Nanobody replacements against a Cryptosporangium response regulator receiver domain-containing protein

Target sequence: MTDGGGATGRSRRVLIVEDQPDLAALFTLQLQALGWRVDQVGTEAEAIQIAATEPPDAIIIDTLIPAADGQPLIDRLRAELAGRPCRLIISTIYEPSDFAGVDVDAVLTLPHHRAALEYALLAS

Starting nanobody (both chains are numbered sequentially, without an antibody scheme): DVQLQASGGGSVQAGGSLRLSCVASQNLEGFFLVGWYRQVPGSQRERVALIFDDETLGAGSVEGRFTISRDNAKNSIYLQMNNLKPEDSAVYYCRAELPHEYWGQGTQVTVSS

Structure prediction before any mutation:
């Protein structure tokens, strides 16, 4: 979405990767209140597919745990995005330091305050 | 461990009201998700109302007739149910999560036509 305007000239899209329907609904409520168009998928594989076929402006990932190496997912998502601007954000019940080795734009601890969520989505 | 005690259920005629209470064994202020679900036999638990930070999320199936609230000083959450219908008959469970999921034992609501 580059012709006729940058990200500011159209509705921004965010993809939520969240397998719990109630959390997905709560995230959607918060993001829609911030003016975002929201899509959701329940799995990392679905997220990779969407990144490849209909890249969003941001992806919020709530499926990672510290015991698993999350960097391969991040690498795969960036590859599918093919250099398109997209903020990658981890949403987690764990400490942000537990993800220090994972190359994302922000780590947010649940529950997100709307202001923290907005900052993570828009900071450069 | 956190223990949740649900109460306030009962029998009521259609159009009536009930208020459910859930008392926790500890302060709920640190929990990122608290709320109410309901279940009829043979079905999955259905979200009724949740509190997440400062947001509340109701279910479309209750059409704004139910209001969730929280009193952190009393370690309690409440569900005010108005204009009850027979299809609201269910066992109502309170839930709290941080990060472990805790459920109350349930309280039966029966709405007669």
């Amino acid at each position: 979405m580059t012709d006729g305007g940058g990200a500011t000239g159209r509705s921004r899209r965010v993809l939520i990767v969240e397998d719990q329907p109630d959390l997905a609904a709560l995230f959607t409520l918060q993001l829609q209140a911030l003016g975002w168009r929201v899509d959701q998928v329940g799995t990392e594989a679905e997220a990779i597919q969407i990144a490849a076929t209909e890249p969003p402006d941001a992806i919020i990932i709530d499926t990672l745990i510290p015991a698993a190496d999350g960097q391969p997912l991040i690498d795969r998502l960036r590859a599918e995005l093919a250099g398109r601007p997209c903020r990658l954000i981890i949403s987690t019940i764990y400490e942000p330091s537990d993800f220090a080795g994972v190359d994302v734009d922000a780590v947010l601890t649940l529950p997100h305050h709307r202001a923290a969520l907005e900052y993570a989505l828009l900071a450069s | 461990d956190v223990q949740l005690q649900a109460s306030g259920g009962g029998s009521v005629q259609a159009g009536g009201s009930l208020r459910l209470s859930c008392v926790a064994s500890q302060n709920l202020e640190g929990f990122f998700l608290v709320g109410w679900y309901r279940q009829v036999p043979g079905s999955q638990r259905e979200r009724v109302a949740l509190i997440f930070d400062d947001e509340t999320l109701g279910a479309g199936s209750v059409e704004g007739r139910f209001t969730i609230s929280r009193d952190n000083a009393k370690n309690s959450i409440y569900l005010q149910m108005n204009n009850l219908k027979p299809e609201d008959s269910a066992v109502y469970y309170c839930r709290a999560e941080l990060p472990h999921e805790y459920w109350g034992q349930g309280t039966q609501v029966t709405v007669s036509s």

Every structure and effect reported here came from computational prediction rather than measurement.

1. The first candidate carried D53V/E55D in CDR2. Binder Asp53 had rested on target Pro111, while Glu55 lay against target Gln30 and formed a salt bridge with Arg114. With this pair, the binder was improved in predicted binding and became the working design. Val53 contacted target Pro111 and His113. Asp55 kept the bridge, packed against Arg114 and hydrogen-bonded to Gln30. Binder Asp54 gained a hydrogen bond to target His113, while binder Phe32 lost touch with Leu110. The shorter acid may have fitted its polar partners more closely, though either replacement could have supplied the gain.

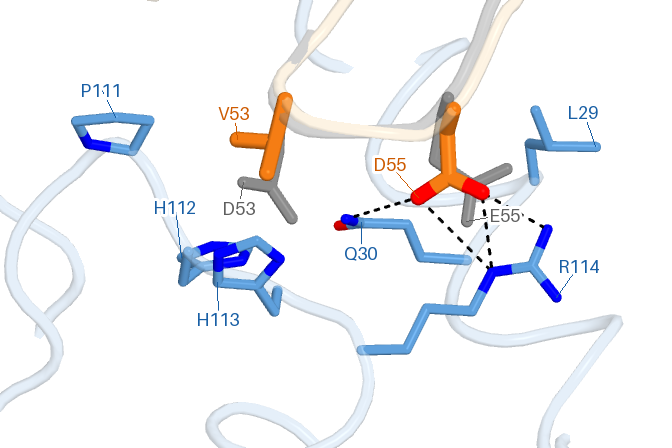
D53V/E55D near target Gln30, Pro111, His113 and Arg114, with old side chains gray, new ones orange and target residues blue. Each close-up shows one of several predicted models, with close polar atoms joined by dashes; the text counts only contacts that most of the models share.

2. D55E/L57F altered Asp55, the partner of target Gln30 and Arg114, and CDR2 Leu57, which lay on target Ala25 and Leu26. Our model estimated that the pair greatly diminished binding. No reliable pose emerged. Glutamate had been accommodated in the starting design, so the bulky ring was the likelier cause.

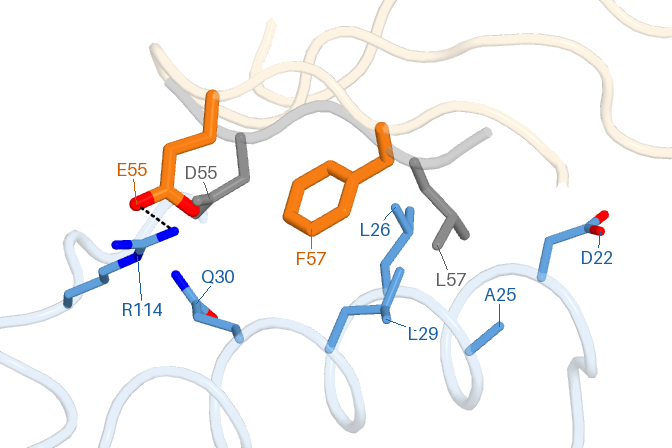
D55E/L57F beside target Ala25, Leu26, Gln30 and Arg114.

3. P99R replaced a CDR3 proline that packed against target Ile93. Predicted binding dropped. The binder could not be placed with confidence, leaving no contacts to explain the loss in this background.

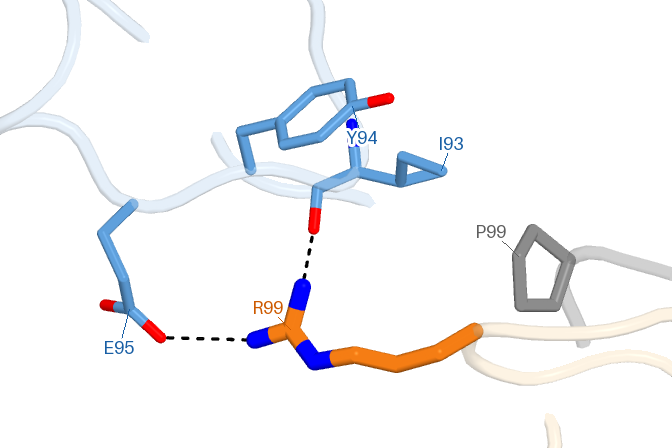
P99R beside target Ile93, Tyr94 and Glu95.

4. T56Y/R95F changed CDR2 Thr56, which grazed target Leu29, and CDR3 Arg95, which formed a salt bridge with target Asp22. Carrying both, the binder was severely impaired in modelled binding. Its position became uncertain. A nonpolar ring may have suited the charged surroundings of Asp22 poorly, but the tyrosine could also have been responsible.

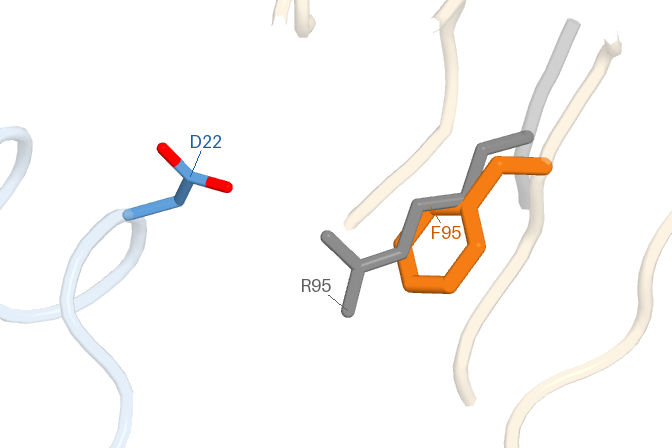
R95F beside target Asp22.

5. E97Q removed the charge from CDR3 Glu97, which had no lasting contact with the target. The model estimated that this diminished binding. Gln97 only brushed target Gln20, which offered no clear explanation.

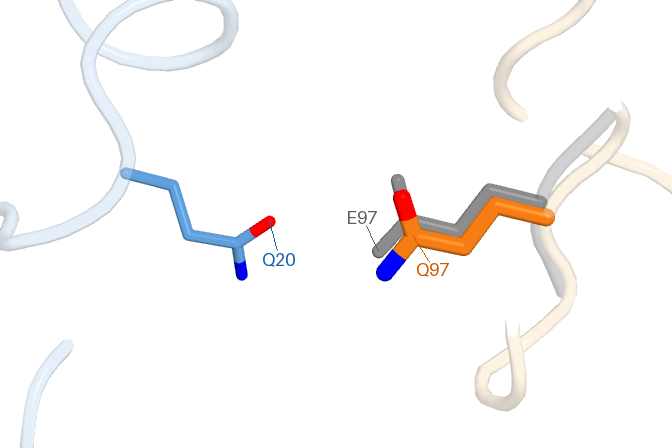
E97Q beside target Gln20.

6. F32L/F52L exchanged two aromatic rings for leucines. CDR1 Phe32 had touched target Pro111, and CDR2 Phe52 had covered target Leu23, Leu26, Gln30, Leu110 and Pro111. Computed binding fell steeply. No dependable pose remained. Leucine is hydrophobic but smaller and not flat, so the pair probably filled this largely nonpolar patch less well.

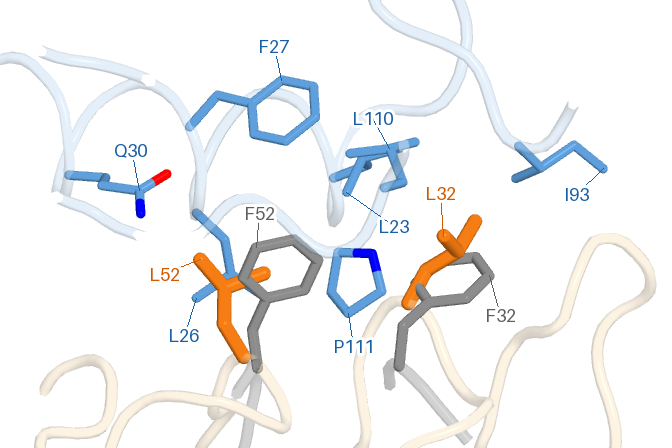
F32L/F52L among target Leu23, Leu26, Phe27, Gln30, Ile93, Leu110 and Pro111.

7. D55L replaced the aspartate that engaged target Gln30 and Arg114. With leucine there, the binder was heavily impaired in predicted binding. The model found no convincing placement. Leucine is close to aspartate in size but can form neither a side-chain hydrogen bond nor a salt bridge, suggesting that the polar chemistry mattered.

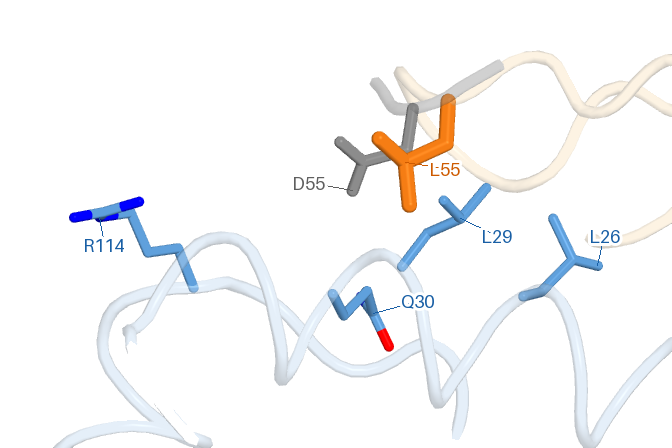
D55L near target Leu26, Leu29, Gln30 and Arg114.

8. V53E/D55E put glutamates in place of Val53, which lay on target Pro111 and His113, and Asp55, which bonded to target Gln30 and Arg114. Our model estimated that this diminished binding. Glu53 kept both contacts, and Glu55 kept the salt bridge but lost the hydrogen bond to Gln30 and the packing on Arg114. The longer reach at 55, a charge beside the target's proline, or both may have been costly.

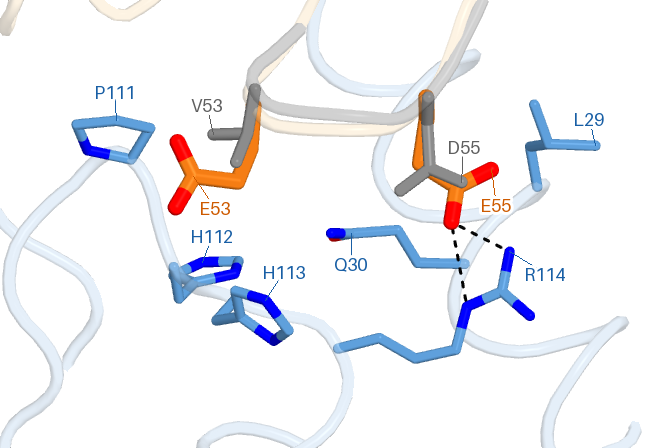
V53E/D55E near target Gln30, Pro111, His113 and Arg114.

9. V53A trimmed the valine lying against target Pro111 and His113. Predicted binding rose, and this candidate became the working design. Ala53 preserved both contacts, and binder Phe32 regained target Leu110. A methyl group was apparently enough here, and the smaller side chain may have let neighbouring residues settle closer.

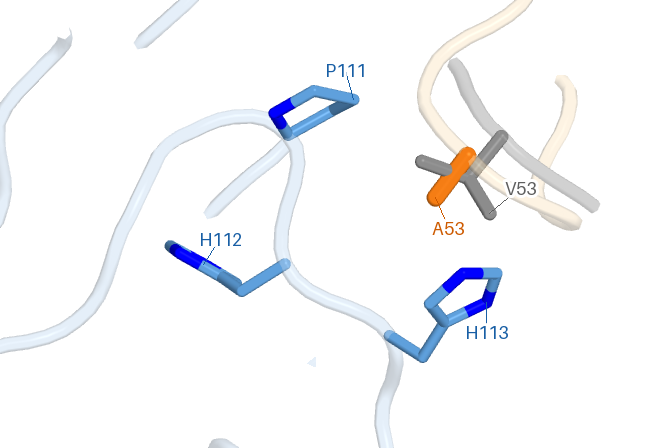
V53A beside target Pro111, His112 and His113.

10. F32I/L57E changed Phe32, now packed against target Leu23, Ile93, Leu110 and Pro111, and Leu57, on target Ala25 and Leu26. Carrying these, the binder was greatly impaired in computed binding. It had no trustworthy pose. Losing the ring and setting a charge against nonpolar side chains were both plausible causes.

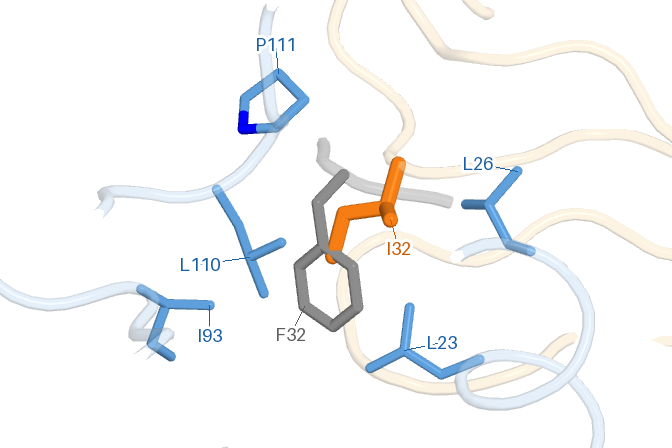
F32I among target Leu23, Leu26, Ile93, Leu110 and Pro111.

11. E97Q was tried again in the Ala53 background, where binder Glu97 hydrogen-bonded to target Gln20. The model estimated that it boosted binding, and it was carried forward. Gln97 made only glancing contact with Gln20, so the contacts did not account for the gain. The reversal from candidate 5 suggested a dependence on background, or variability in the prediction.

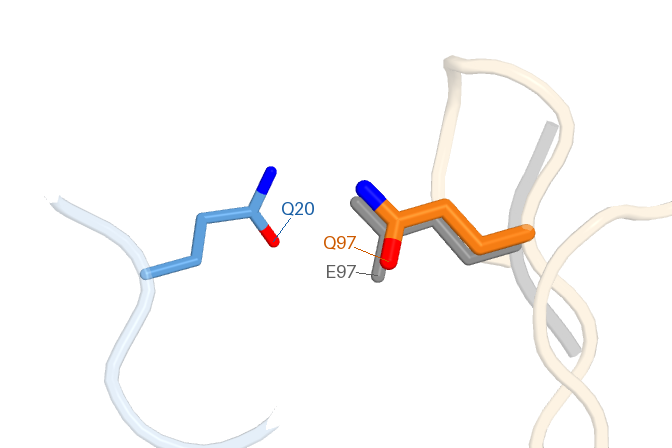
E97Q near target Gln20.

12. L57F, this time alone, enlarged the leucine resting on target Ala25 and Leu26. Modelled binding dropped sharply. Phe57 kept Leu26 and reached Leu29 but lost Ala25, while binder Asp54 picked up packing against target His113. The ring seemed to fit this helix face less well than leucine, and could by itself have explained candidate 2.

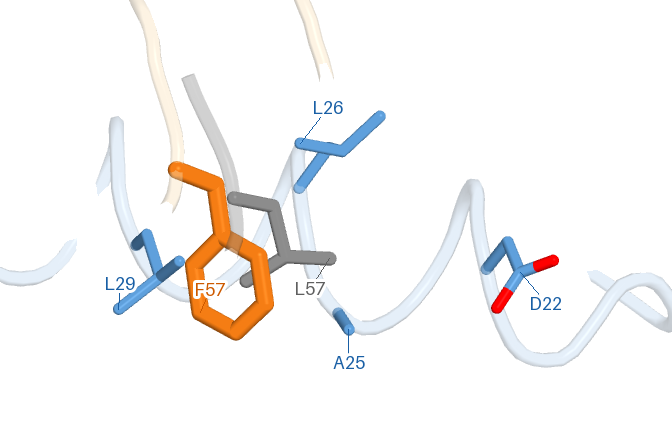
L57F beside target Asp22, Ala25, Leu26 and Leu29.

13. P99R was revisited with Ala53 and Gln97 in place, binder Pro99 still touching target Ile93. With arginine, the binder was improved in predicted binding and became the working design. Arg99 packed against both Ile93 and Tyr94, its long side chain probably covering surface that proline could not reach. Given candidate 3, the benefit appeared conditional, perhaps on the loss of the nearby charge at binder position 97 or on altered seating with Ala53.

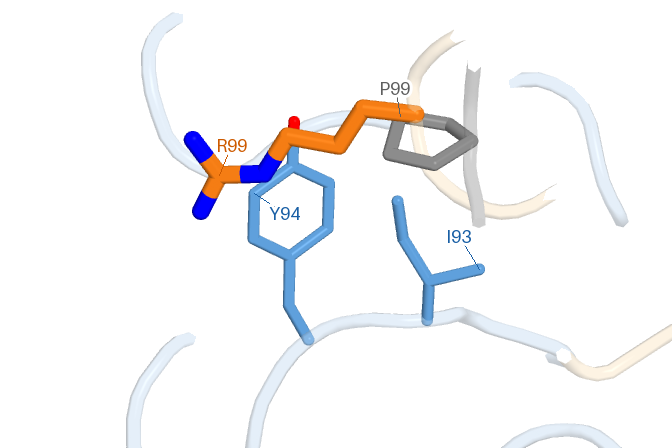
P99R beside target Ile93 and Tyr94.

14. F32I/F52G removed both central rings. Binder Phe32 had contacted target Leu23, Ile93, Leu110 and Pro111, and Phe52 had contacted target Leu23, Leu26, Phe27, Gln30, Leu110, Pro111 and His112. Our model estimated that the pair diminished binding. Ile32 retained Leu23 and Leu110, while Gly52 merely skimmed Leu26 and Gln30. The pose shifted, bringing binder Leu33 onto target Asp22, Leu23 and Leu26, but parting binder Leu50 from Asp22 and Asp55 from Arg114. This rearrangement may have partly compensated for the missing rings.

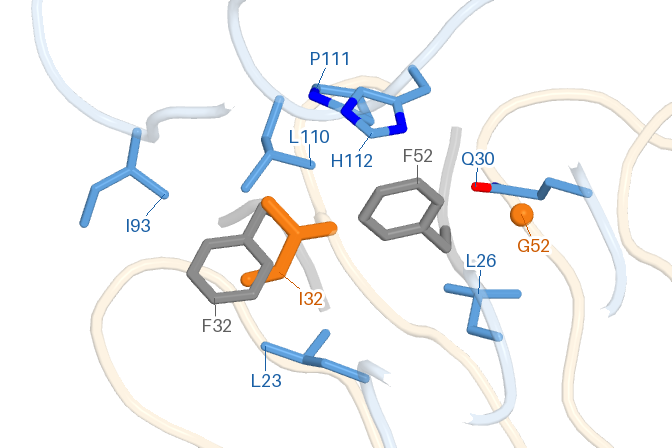
F32I/F52G among target Leu23, Leu26, Gln30, Ile93, Leu110, Pro111 and His112.

15. F52N/T56V replaced Phe52, with its broad reach from target Leu23 to His112, and Thr56, which hardly touched target Leu29. Predicted binding fell a long way. Asn52 packed only against Leu26, and Val56 remained marginal. Binder Leu50 lost target Leu26 and binder Leu98 lost Ile93, although Asp55 gained packing on Gln30. A small polar amide in the hydrophobic patch was the likelier cause, though it was not tested alone.

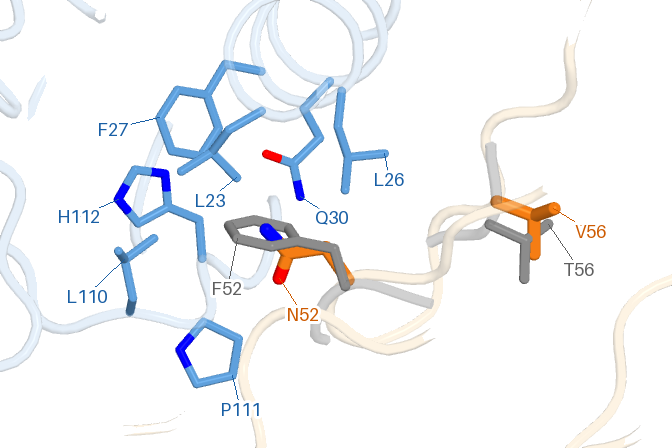
F52N/T56V with target Leu23, Leu26, Phe27, Gln30, Leu110, Pro111 and His112.

16. L57N put an amide in place of the leucine on target Ala25 and Leu26. Carrying it, the binder was severely impaired in computed binding. No pose could be assigned with confidence. Together with L57F, this suggested that the site needed both nonpolar character and a shape like leucine's.

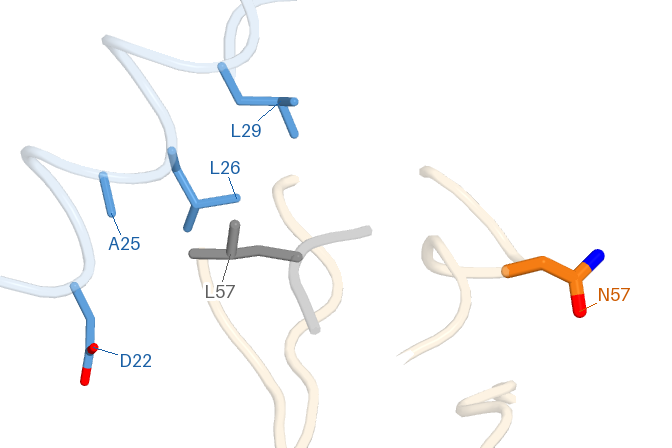
L57N, laid onto the earlier design's pose, beside target Asp22, Ala25, Leu26 and Leu29.

17. G58F/L98G changed CDR2 Gly58, which had no consistent target contact, and CDR3 Leu98, which packed against target Ile93. The model estimated that the pair boosted binding, and both were carried forward. Phe58 made no stable contact either, and Gly98 only grazed Ile93. The contacts did not explain the gain; altered loop conformation was a possibility, but neither replacement could be credited separately.

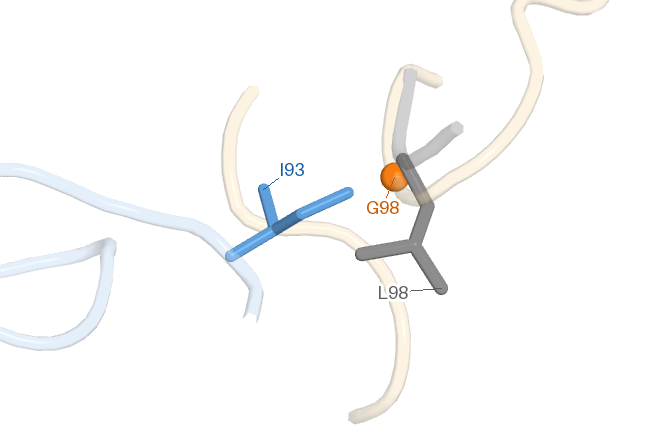
L98G beside target Ile93.

18. R99F exchanged the arginine lying on target Ile93 and Tyr94 for an aromatic ring. Predicted binding stayed about level, and the working design kept arginine. Phe99 packed against the same residues, implying that covering them mattered more than positive charge.

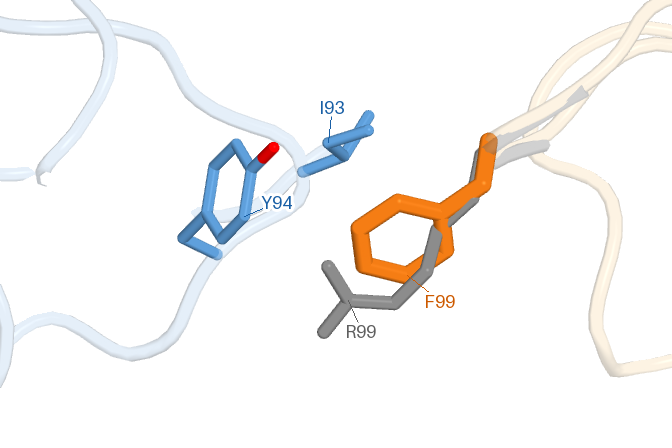
R99F against target Ile93 and Tyr94.

19. R95K replaced the arginine that hydrogen-bonded to target Gln20 and formed a salt bridge with Asp22. With lysine, the binder was essentially unchanged in modelled binding, and arginine was retained. Lys95 held no persistent target contact, so those bonds appeared dispensable in this background. Binder Tyr37 and Arg47 may have satisfied Asp22 well enough.

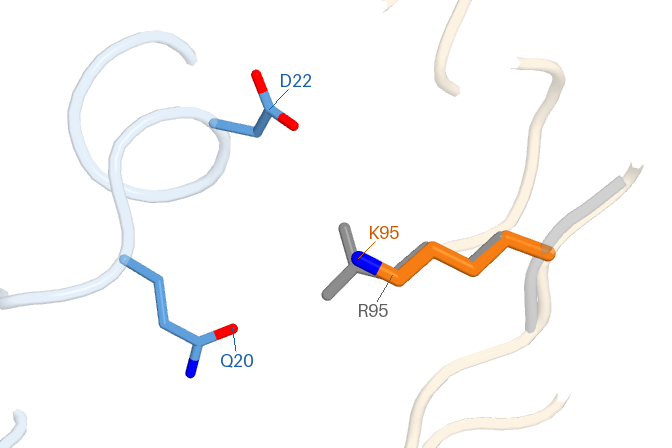
R95K near target Gln20 and Asp22.

The best design was candidate 17, carrying D53A/E55D/G58F/E97Q/L98G/P99R relative to the start. Its predicted binding was far better than the starting nanobody's, and its interface was modelled with confidence.

Final sequence: DVQLQASGGGSVQAGGSLRLSCVASQNLEGFFLVGWYRQVPGSQRERVALIFADDTLFAGSVEGRFTISRDNAKNSIYLQMNNLKPEDSAVYYCRAQGRHEYWGQGTQVTVSS

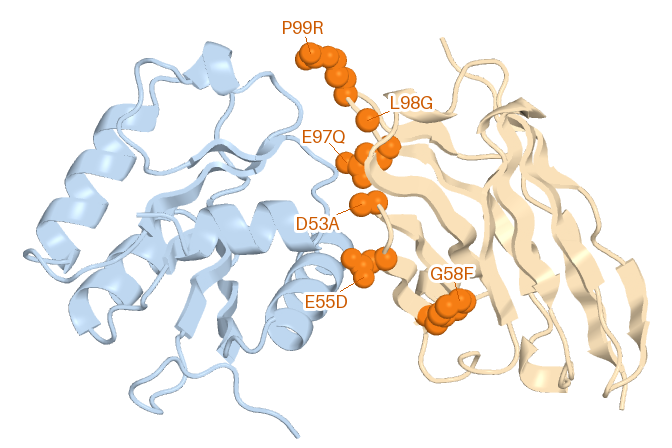
The final complex, with the target pale blue, the binder pale orange and side chains that differ from the start as orange spheres.

The predictions favored an aromatic core, with binder Phe32 and Phe52 covering the patch around target Leu23, Leu26, Phe27, Ile93, Leu110 and Pro111. Every candidate that replaced either ring fared worse, although neither was changed alone. Beside them, binder position 57 favored leucine against target Ala25 and Leu26, and position 53 did best with a small alanine against Pro111 and His113.

Around that core, the model favored aspartate at binder position 55 for target Gln30 and Arg114, with Asp54 bonding to His113. Target Asp22 was held by framework Tyr37 and Arg47, which were never varied, and by Arg95, where lysine served about as well. In CDR3, a large side chain at 99, either arginine or phenylalanine, suited target Ile93 and Tyr94, and Gln97 hydrogen-bonded to Gln20 in the final model. E97Q and P99R helped only in later backgrounds, and Phe58 and Gly98 were supported only as a pair. The predictions argued against shrinking the central rings, placing an aromatic or polar residue at 57, or exchanging the acid at 55 for a hydrophobic side chain.